Shaping a nanobody against a JAB domain protein

The nanobody covers a patch of a JAB domain-containing protein from Bacillales where a loop with two aromatic residues runs into an acidic helix, beside a second loop and several hydrophobic side chains.

Target sequence: MIPIVRVTLKPENYIMQNENYIFGCEEAAPIFIEEISECAREVISMICLNAQNEILNYSVISLGKVDKVSVDYNVLLTTALLSCAKFIIIGHNHPSNNLKPSQVDIDTTKNIGKLCKIVDVELLDSLIVTPEKKWLSIRSYIKNKGDKFNV

Starting nanobody: QVQLVESGGGLAKPGGSLRLSCVATGTTNTIKIMGWYRQAPGKDRELVAEIRLGGRPKYADSVKGRFTISRDDAKNAVYLQMSDLKSEDTAVYYCNIVVVRDLRELDDHDSYWGQGTRVTVSS

Folding the sequences together gives this model.
């Protein structure tokens, strides 16, 4: 007996908010702030967008630490591909209220960007959010230091 | 290139109504924000109302409950329905749009302004 299968995403909850599109950090940051900024542990989450920057969904990718070993690349890529996402934005919280990205945050962001590009998905930004409701764009941080965000 | 054509201004009596229209031409790019500003003589230009693509309208406190903004993305048009007009609404009204330059670059936008349409409210 051979199973016939179809793979799909099933919503488990909904975010109540008024924006359907993301064209800048001012639309993306409030979503991450509301969902993860007050978490006691570091959480990595993702917004999937279509080719017109319309929001497809929001998902939690990893709990615990933000580093190469603790990022669940399988969950990230599977979610993005099953969403038919063209763009993604990732975000994580710093419970310490420190907005400054660590080198691990920067390296993880660049690695995610490289992996996404291989499968024709583009990482638009990586945001850090804090309990004080502040945020930082890692894309802007990298560019202000004279480095490239996109490879 | 990008042109904004405003219409619908003119003279109204207190308590009256006007509907402003603005049509954007010369771009196929996504219009993130469409809005209306006004400038009375001797005052700074102020936001009246704005509406983001897929978002809820925002209004200045002075017009909340009296004015309604809407957009028609098929026509690249934005409208301002003004009701219960007051003399303090007398101003030149400017259409404003914010156009996304590149969907792949967050925060990469251009802003465009119309030439203005005069609204006068007097008894």
């Amino acid at each position: 007996m051979i199973p016939i299968v179809r793979v799909t995403l099933k919503p488990e909850n909904y975010i109540m908010q008024n924006e359907n599109y993301i064209f800048g950090c001012e639309e993306a940051a409030p979503i991450f702030i509301e969902e993860i900024s007050e978490c006691a542990r570091e959480v990595i989450s993702m917004i999937c967008l279509n080719a017109q920057n319309e929001i497809l969904n929001y998902s939690v990718i990893s709990l615990g630490k933000v580093d190469k070993v603790s990022v669940d690349y399988n969950v990230l890529l599977t979610t993005a591909l099953l969403s038919c996402a063209k763009f993604i934005i990732i975000g994580h919280n710093h419970p310490s209220n420190n907005l400054k990205p660590s080198q691990v945050d920067i390296d993880t962001t660049k690695n995610i960007g490289k992996l996404c590009k291989i499968v024709d998905v583009e990482l638009l930004d990586s945001l850090i959010v804090t309990p004080e409701k502040k945020w930082l764009s890692i894309r802007s941080y990298i560019k202000n230091k004279g480095d490239k965000f996109n490879v | 290139q990008v042109q904004l054509v405003e219409s619908g201004g003119g003279l109204a009596k207190p308590g009256g109504s006007l509907r402003l229209s603005c049509v954007a031409t010369g771009t196929t790019n996504t219009i993130k924000i469409m809005g209306w500003y006004r400038q009375a003589p001797g005052k700074d230009r102020e936001l009246v109302a704005e509406i983001r693509l897929g978002g809820r309208p925002k209004y200045a406190d002075s017009v909340k409950g009296r004015f309604t903004i809407s957009r028609d993305d098929a026509k690249n048009a934005v409208y301002l329905q003004m009701s219960d007009l007051k003399s303090e609404d007398t101003a030149v009204y400017y259409c404003n749009i914010v156009v996304v330059r590149d969907l792949r670059e967050l925060d990469d936008h251009d802003s465009y302004w119309g030439q203005g349409t005069r609204v006068t409210v007097s008894s």

Numbering is sequential along each chain, rather than by an antibody scheme. All structures and effects on binding are computed, and none has been tested experimentally. Each round mutates the incumbent, the best design so far.

Round 1 makes R56S in CDR2, where Arg56 lies against the target's Asn18 and hydrogen-bonds to it. The variant is a comparable predicted hit to the starting design, which stays. Serine only grazes Asn18, suggesting that this contact contributes little.

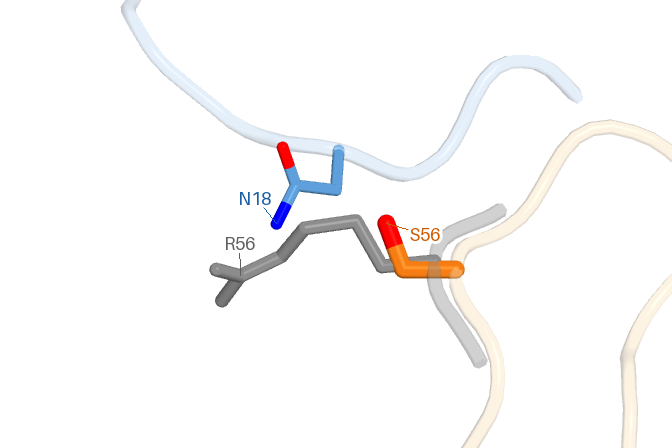
R56S beside target Asn18, with the old side chain gray, the new one orange and target residues blue. Here and below, any dashes link polar atoms that lie close in one sampled model; the text follows the consensus of the predictions, so the two can differ.

Round 2 makes L103R+L106M in CDR3. Leu103 touches target Phe23 and Asn53, and Leu106 touches Phe23, Gly24, Ile89 and Leu124. The predicted verdict is improved binding, and both mutations are kept. Arg103 adds a hydrogen bond to the target's Ala51 backbone, while Met106 trades Phe23 for Ile22, Cys25, Asp125 and Arg139. Either gain could outweigh the bond lost between binder His109 and target Phe23.

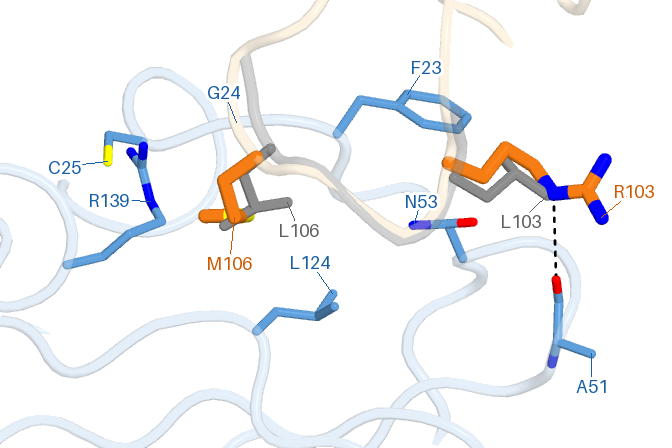
L103R+L106M among target Phe23, Ala51, Asn53, Leu124 and Arg139.

Round 3 makes R104H, at a CDR3 arginine resting on target Phe87 and Glu122. Predicted affinity is on par with the incumbent, which stays. Histidine keeps both neighbors and hydrogen-bonds to Glu122, apparently an even exchange.

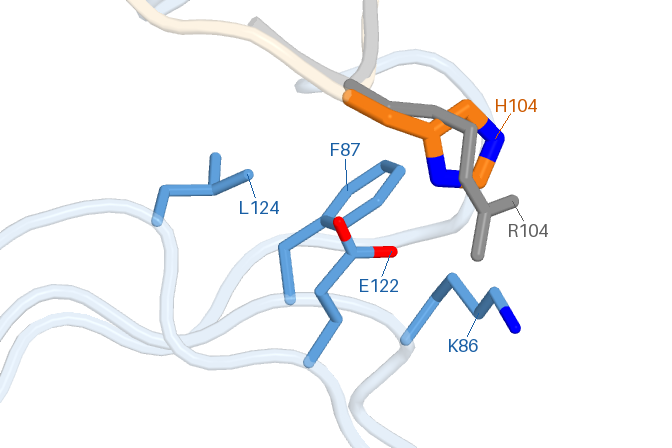
R104H with target Lys86, Phe87, Glu122 and Leu124.

Round 4 makes K32R in CDR1, where lysine touches target Phe23 and forms a salt bridge with Glu27. The variant outperforms the incumbent in the model and replaces it. Arginine has the same partners, and nearby contacts are both gained and lost, so the contacts offer no clear explanation.

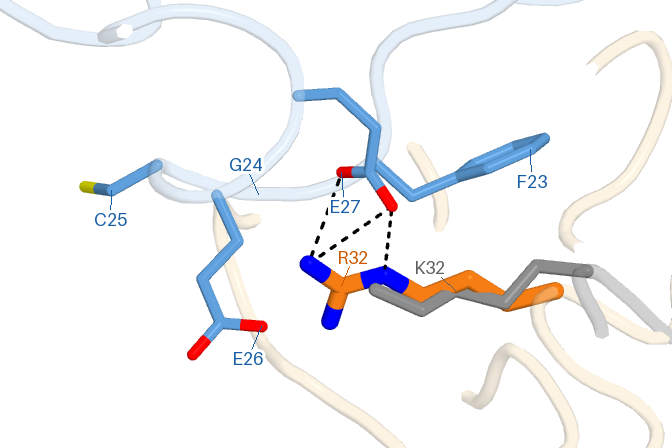
K32R beside target Phe23, Glu26 and Glu27.

Round 5 makes R52Y in CDR2, where arginine forms salt bridges with target Glu26 and Glu27. This shifts predicted binding very unfavorably and is dropped. The model finds no reliable placement for the binder, probably because neutral tyrosine cannot balance two adjacent carboxylates.

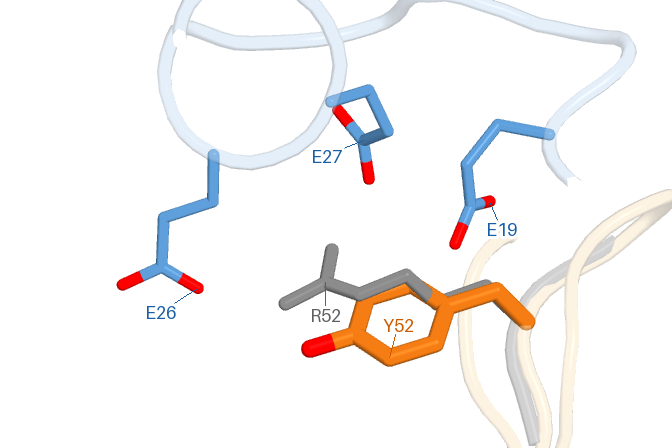
R52Y laid onto the earlier design's pose, near target Glu19, Glu26 and Glu27.

Round 6 makes R56K+D107S. Arg56 bonds to target Asn18, while Asp107 in CDR3 touches Gly24 and hydrogen-bonds to the backbones of Phe23 and Cys25. The variant is a far weaker predicted hit and is set aside. Lys56 still touches Asn18, but Ser107 makes no lasting contact, and binder Glu105 and Met106 release target Lys143 and Arg139. Since position 56 tolerates serine, losing the aspartate is the likelier cause.

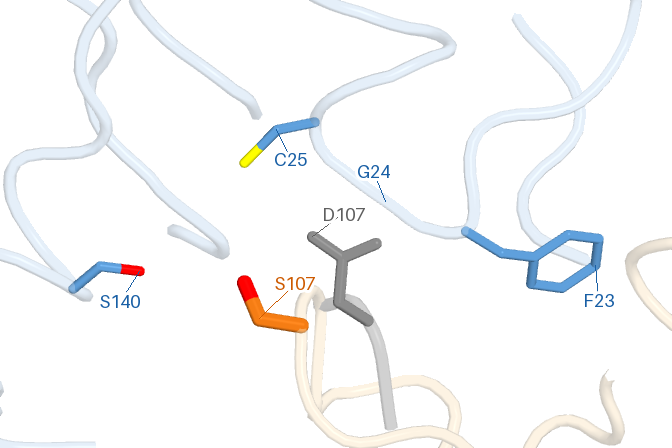
D107S with target Phe23, Gly24, Cys25 and Ser140.

Round 7 makes L53K+M106L. Leu53 in CDR2 lies on target Tyr21 and Phe23, and Met106 sits against Ile89, Leu124 and their neighbors. The computed verdict is steady binding, so the incumbent remains. Lys53 keeps both rings, plausibly through its aliphatic stem. Leu106 reaches less of the target but retains Ile89 and Leu124, which may be enough.

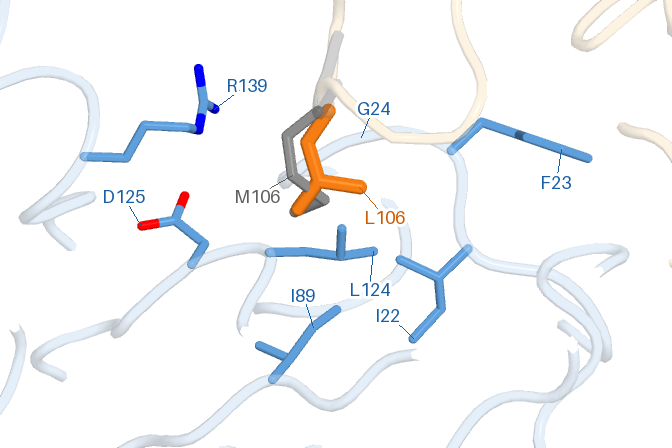
M106L among target Phe23, Ile89, Leu124 and Arg139.

Round 8 makes G55N+M106Y. Gly55 in CDR2 just brushes target Asn18 and Glu19, while Met106 occupies the Ile89 and Leu124 site. A large loss in affinity is predicted, and neither is kept. No dependable complex emerges. Tyrosine may be too bulky, or the CDR2 turn may need glycine's flexibility.

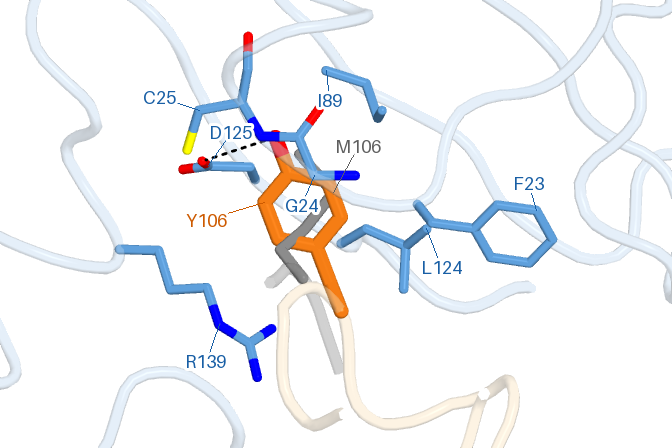
M106Y among target Cys25, Ile89, Leu124 and Asp125.

Round 9 makes R103Y+D107S. Arg103 now hydrogen-bonds to target Gln52 and Asn53, and Asp107 holds the backbone from Phe23 to Cys25. The variant is predicted to underperform the incumbent badly and is discarded. Its placement is uncertain, though the removal of polar anchors from CDR3 is a plausible cause.

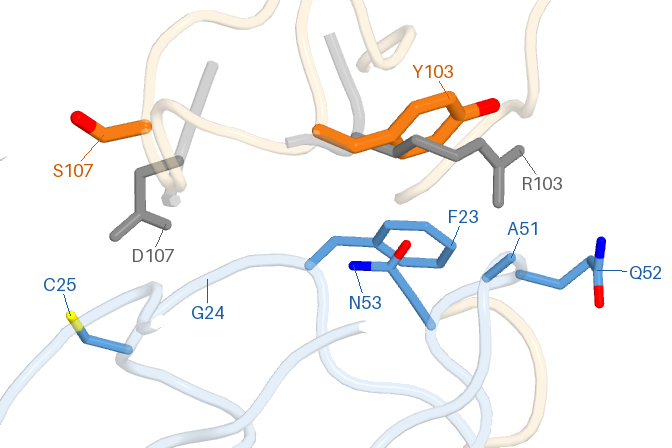
R103Y+D107S with target Phe23, Cys25, Gln52 and Asn53.

Round 10 makes L53K+V100P+R103P. Leu53 and CDR3's Val100 both touch target Phe23, and Arg103 bonds to Gln52 and Asn53. Together they shift predicted binding unfavorably and are dropped. Pro100 keeps Phe23, but Lys53 touches only Tyr21. Pro103 meets target Phe87 and retains the backbone bond to Asn53. The lost arginine bonds or a stiffened loop could be responsible.

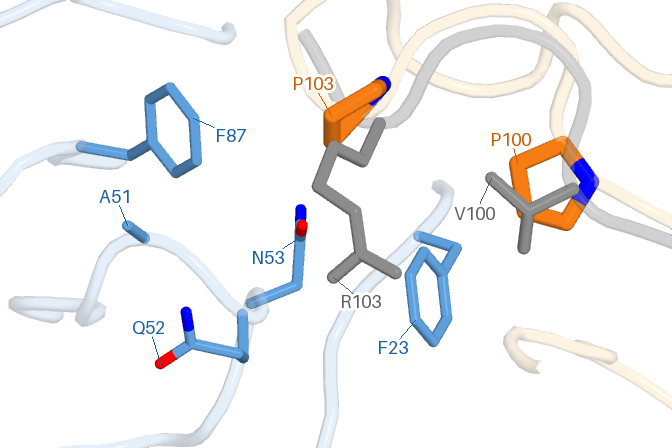
V100P+R103P near target Phe23, Gln52, Asn53 and Phe87.

Round 11 makes R56Q+R103L+D107H, at residues bonded respectively to the target's Asn18, Asn53 loop and Phe23 to Cys25 backbone. This is a far weaker predicted hit, and the incumbent stands. Gln56 still touches Asn18, and Leu103 rests on Phe23 and Asn53. His107 exchanges the backbone bonds for bonds to target Asp125 and Ser137. That again points to Asp107, although it is never changed alone.

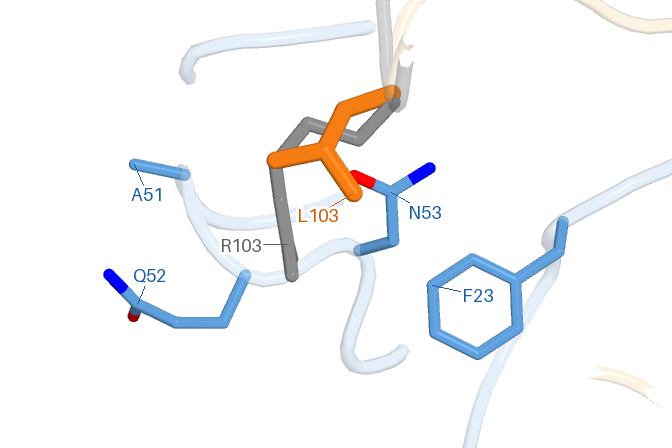
R103L with target Phe23, Ala51, Gln52 and Asn53.

Round 12 makes T30Y+L53K+D102N. Thr30 in CDR1 touches target Phe23, Leu53 touches Tyr21 and Phe23, and Asp102 in CDR3 has no consistent partner. The modeled verdict is improved binding, and all three are carried forward. Tyr30 now also reaches target Gln52, Lys53 keeps both rings, and Asn102 remains free. The larger side chain at 30 may help, as may a more positive binder facing an acidic surface.

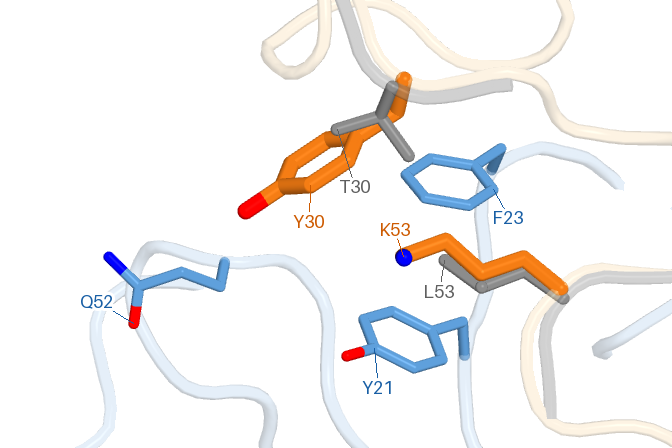
T30Y+L53K against target Tyr21, Phe23 and Gln52.

Round 13 makes R32N+R52Y+R104D, at arginines paired with target Glu27, Glu26 and Glu122. Affinity is expected to fall far below the incumbent's, and the set is rejected. The binder finds no convincing position, probably because these salt bridges are removed and Asp104 would face a like charge.

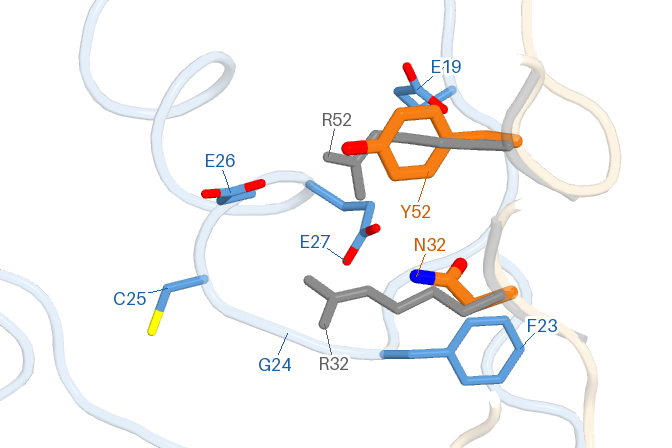
R32N+R52Y laid onto the earlier design's pose, near target Phe23, Glu26 and Glu27.

Round 14 makes Y30F, where tyrosine lies on target Phe23 and Gln52. The variant is predicted to perform like the incumbent, so tyrosine stays. Phenylalanine keeps both contacts, suggesting that the hydroxyl is dispensable.

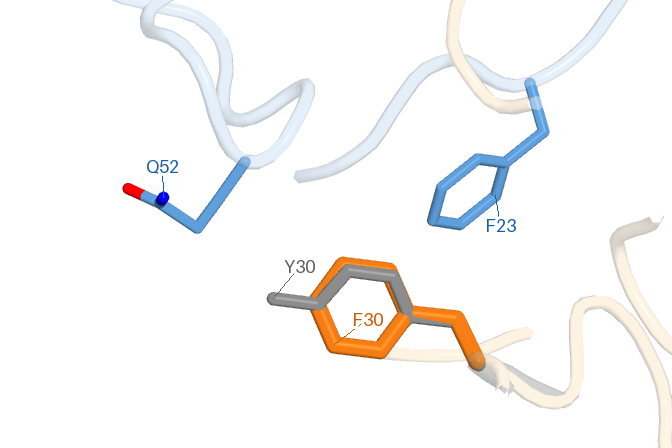
Y30F against target Phe23 and Gln52.

Round 15 makes P57G+R104H. Pro57 in CDR2 has no regular target contact, while Arg104 touches target Phe87 and pairs with Glu122, close to the positive Lys86. The pair leaves predicted binding where it was and is not adopted. Gly57 stays unengaged, and binder Gly54 loses a backbone bond to target Asn20. His104 again keeps Phe87 and bonds to Glu122, which seems sufficient.

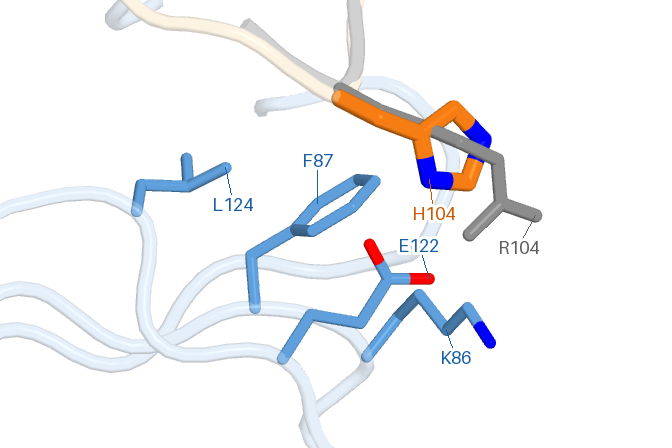
R104H beside target Lys86, Phe87 and Glu122.

Round 16 makes M106S, where methionine spans the target from Ile22 and Cys25 to Ile89, Leu124 and Arg139. The variant is a far weaker predicted hit and is dropped. Serine manages only Leu124 and a backbone bond to Arg139, and is probably too small and polar to fill the site.

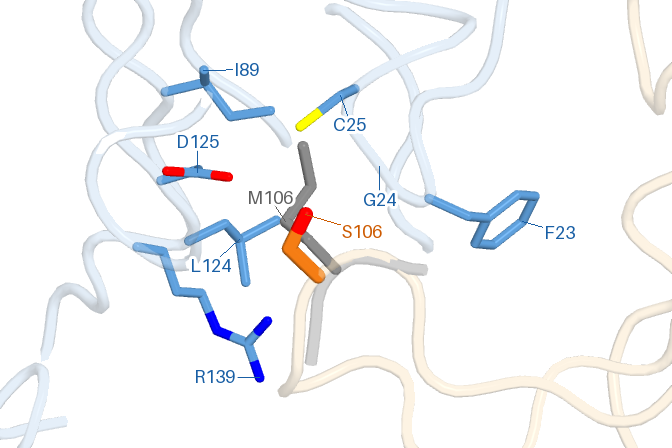
M106S among target Cys25, Ile89, Leu124 and Arg139.

The best design is that of round 12, carrying T30Y+K32R+L53K+D102N+L103R+L106M. It is predicted to bind far better than the start, with a confidently modeled interface.

Final sequence: QVQLVESGGGLAKPGGSLRLSCVATGTTNYIRIMGWYRQAPGKDRELVAEIRKGGRPKYADSVKGRFTISRDDAKNAVYLQMSDLKSEDTAVYYCNIVVVRNRREMDDHDSYWGQGTRVTVSS

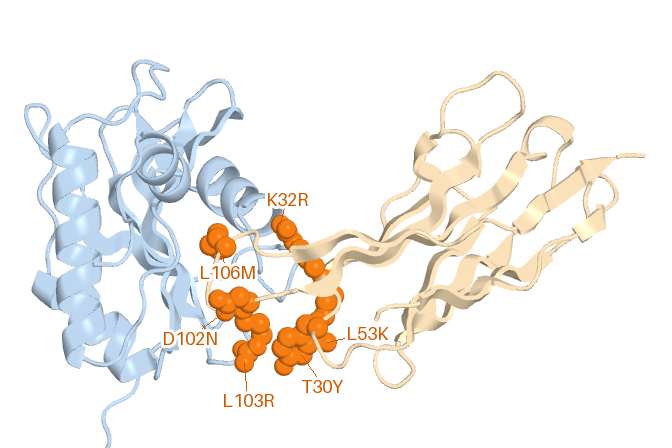
The final complex, target pale blue and binder pale orange, with side chains that differ from the start as orange spheres.

The predictions favor arginines at binder positions 32 and 52 facing target Glu26 and Glu27, a flexible hydrophobic residue at 106 (methionine, or apparently leucine) against Ile89 and Leu124, and probably aspartate at 107 to hold the backbone at the start of the acidic helix. Around target Phe23, they favor a combination of an aromatic ring at 30, an aliphatic stretch at 53, valine at 100 and an arginine at 103 that reaches the Asn53 loop. Binder positions 56 and 104 are more forgiving, accepting serine and histidine respectively. The models argue against tyrosine at 52 and serine at 106 and, less certainly because other mutations come with them, against replacing Asp107, putting tyrosine at 106 or adding prolines to CDR3.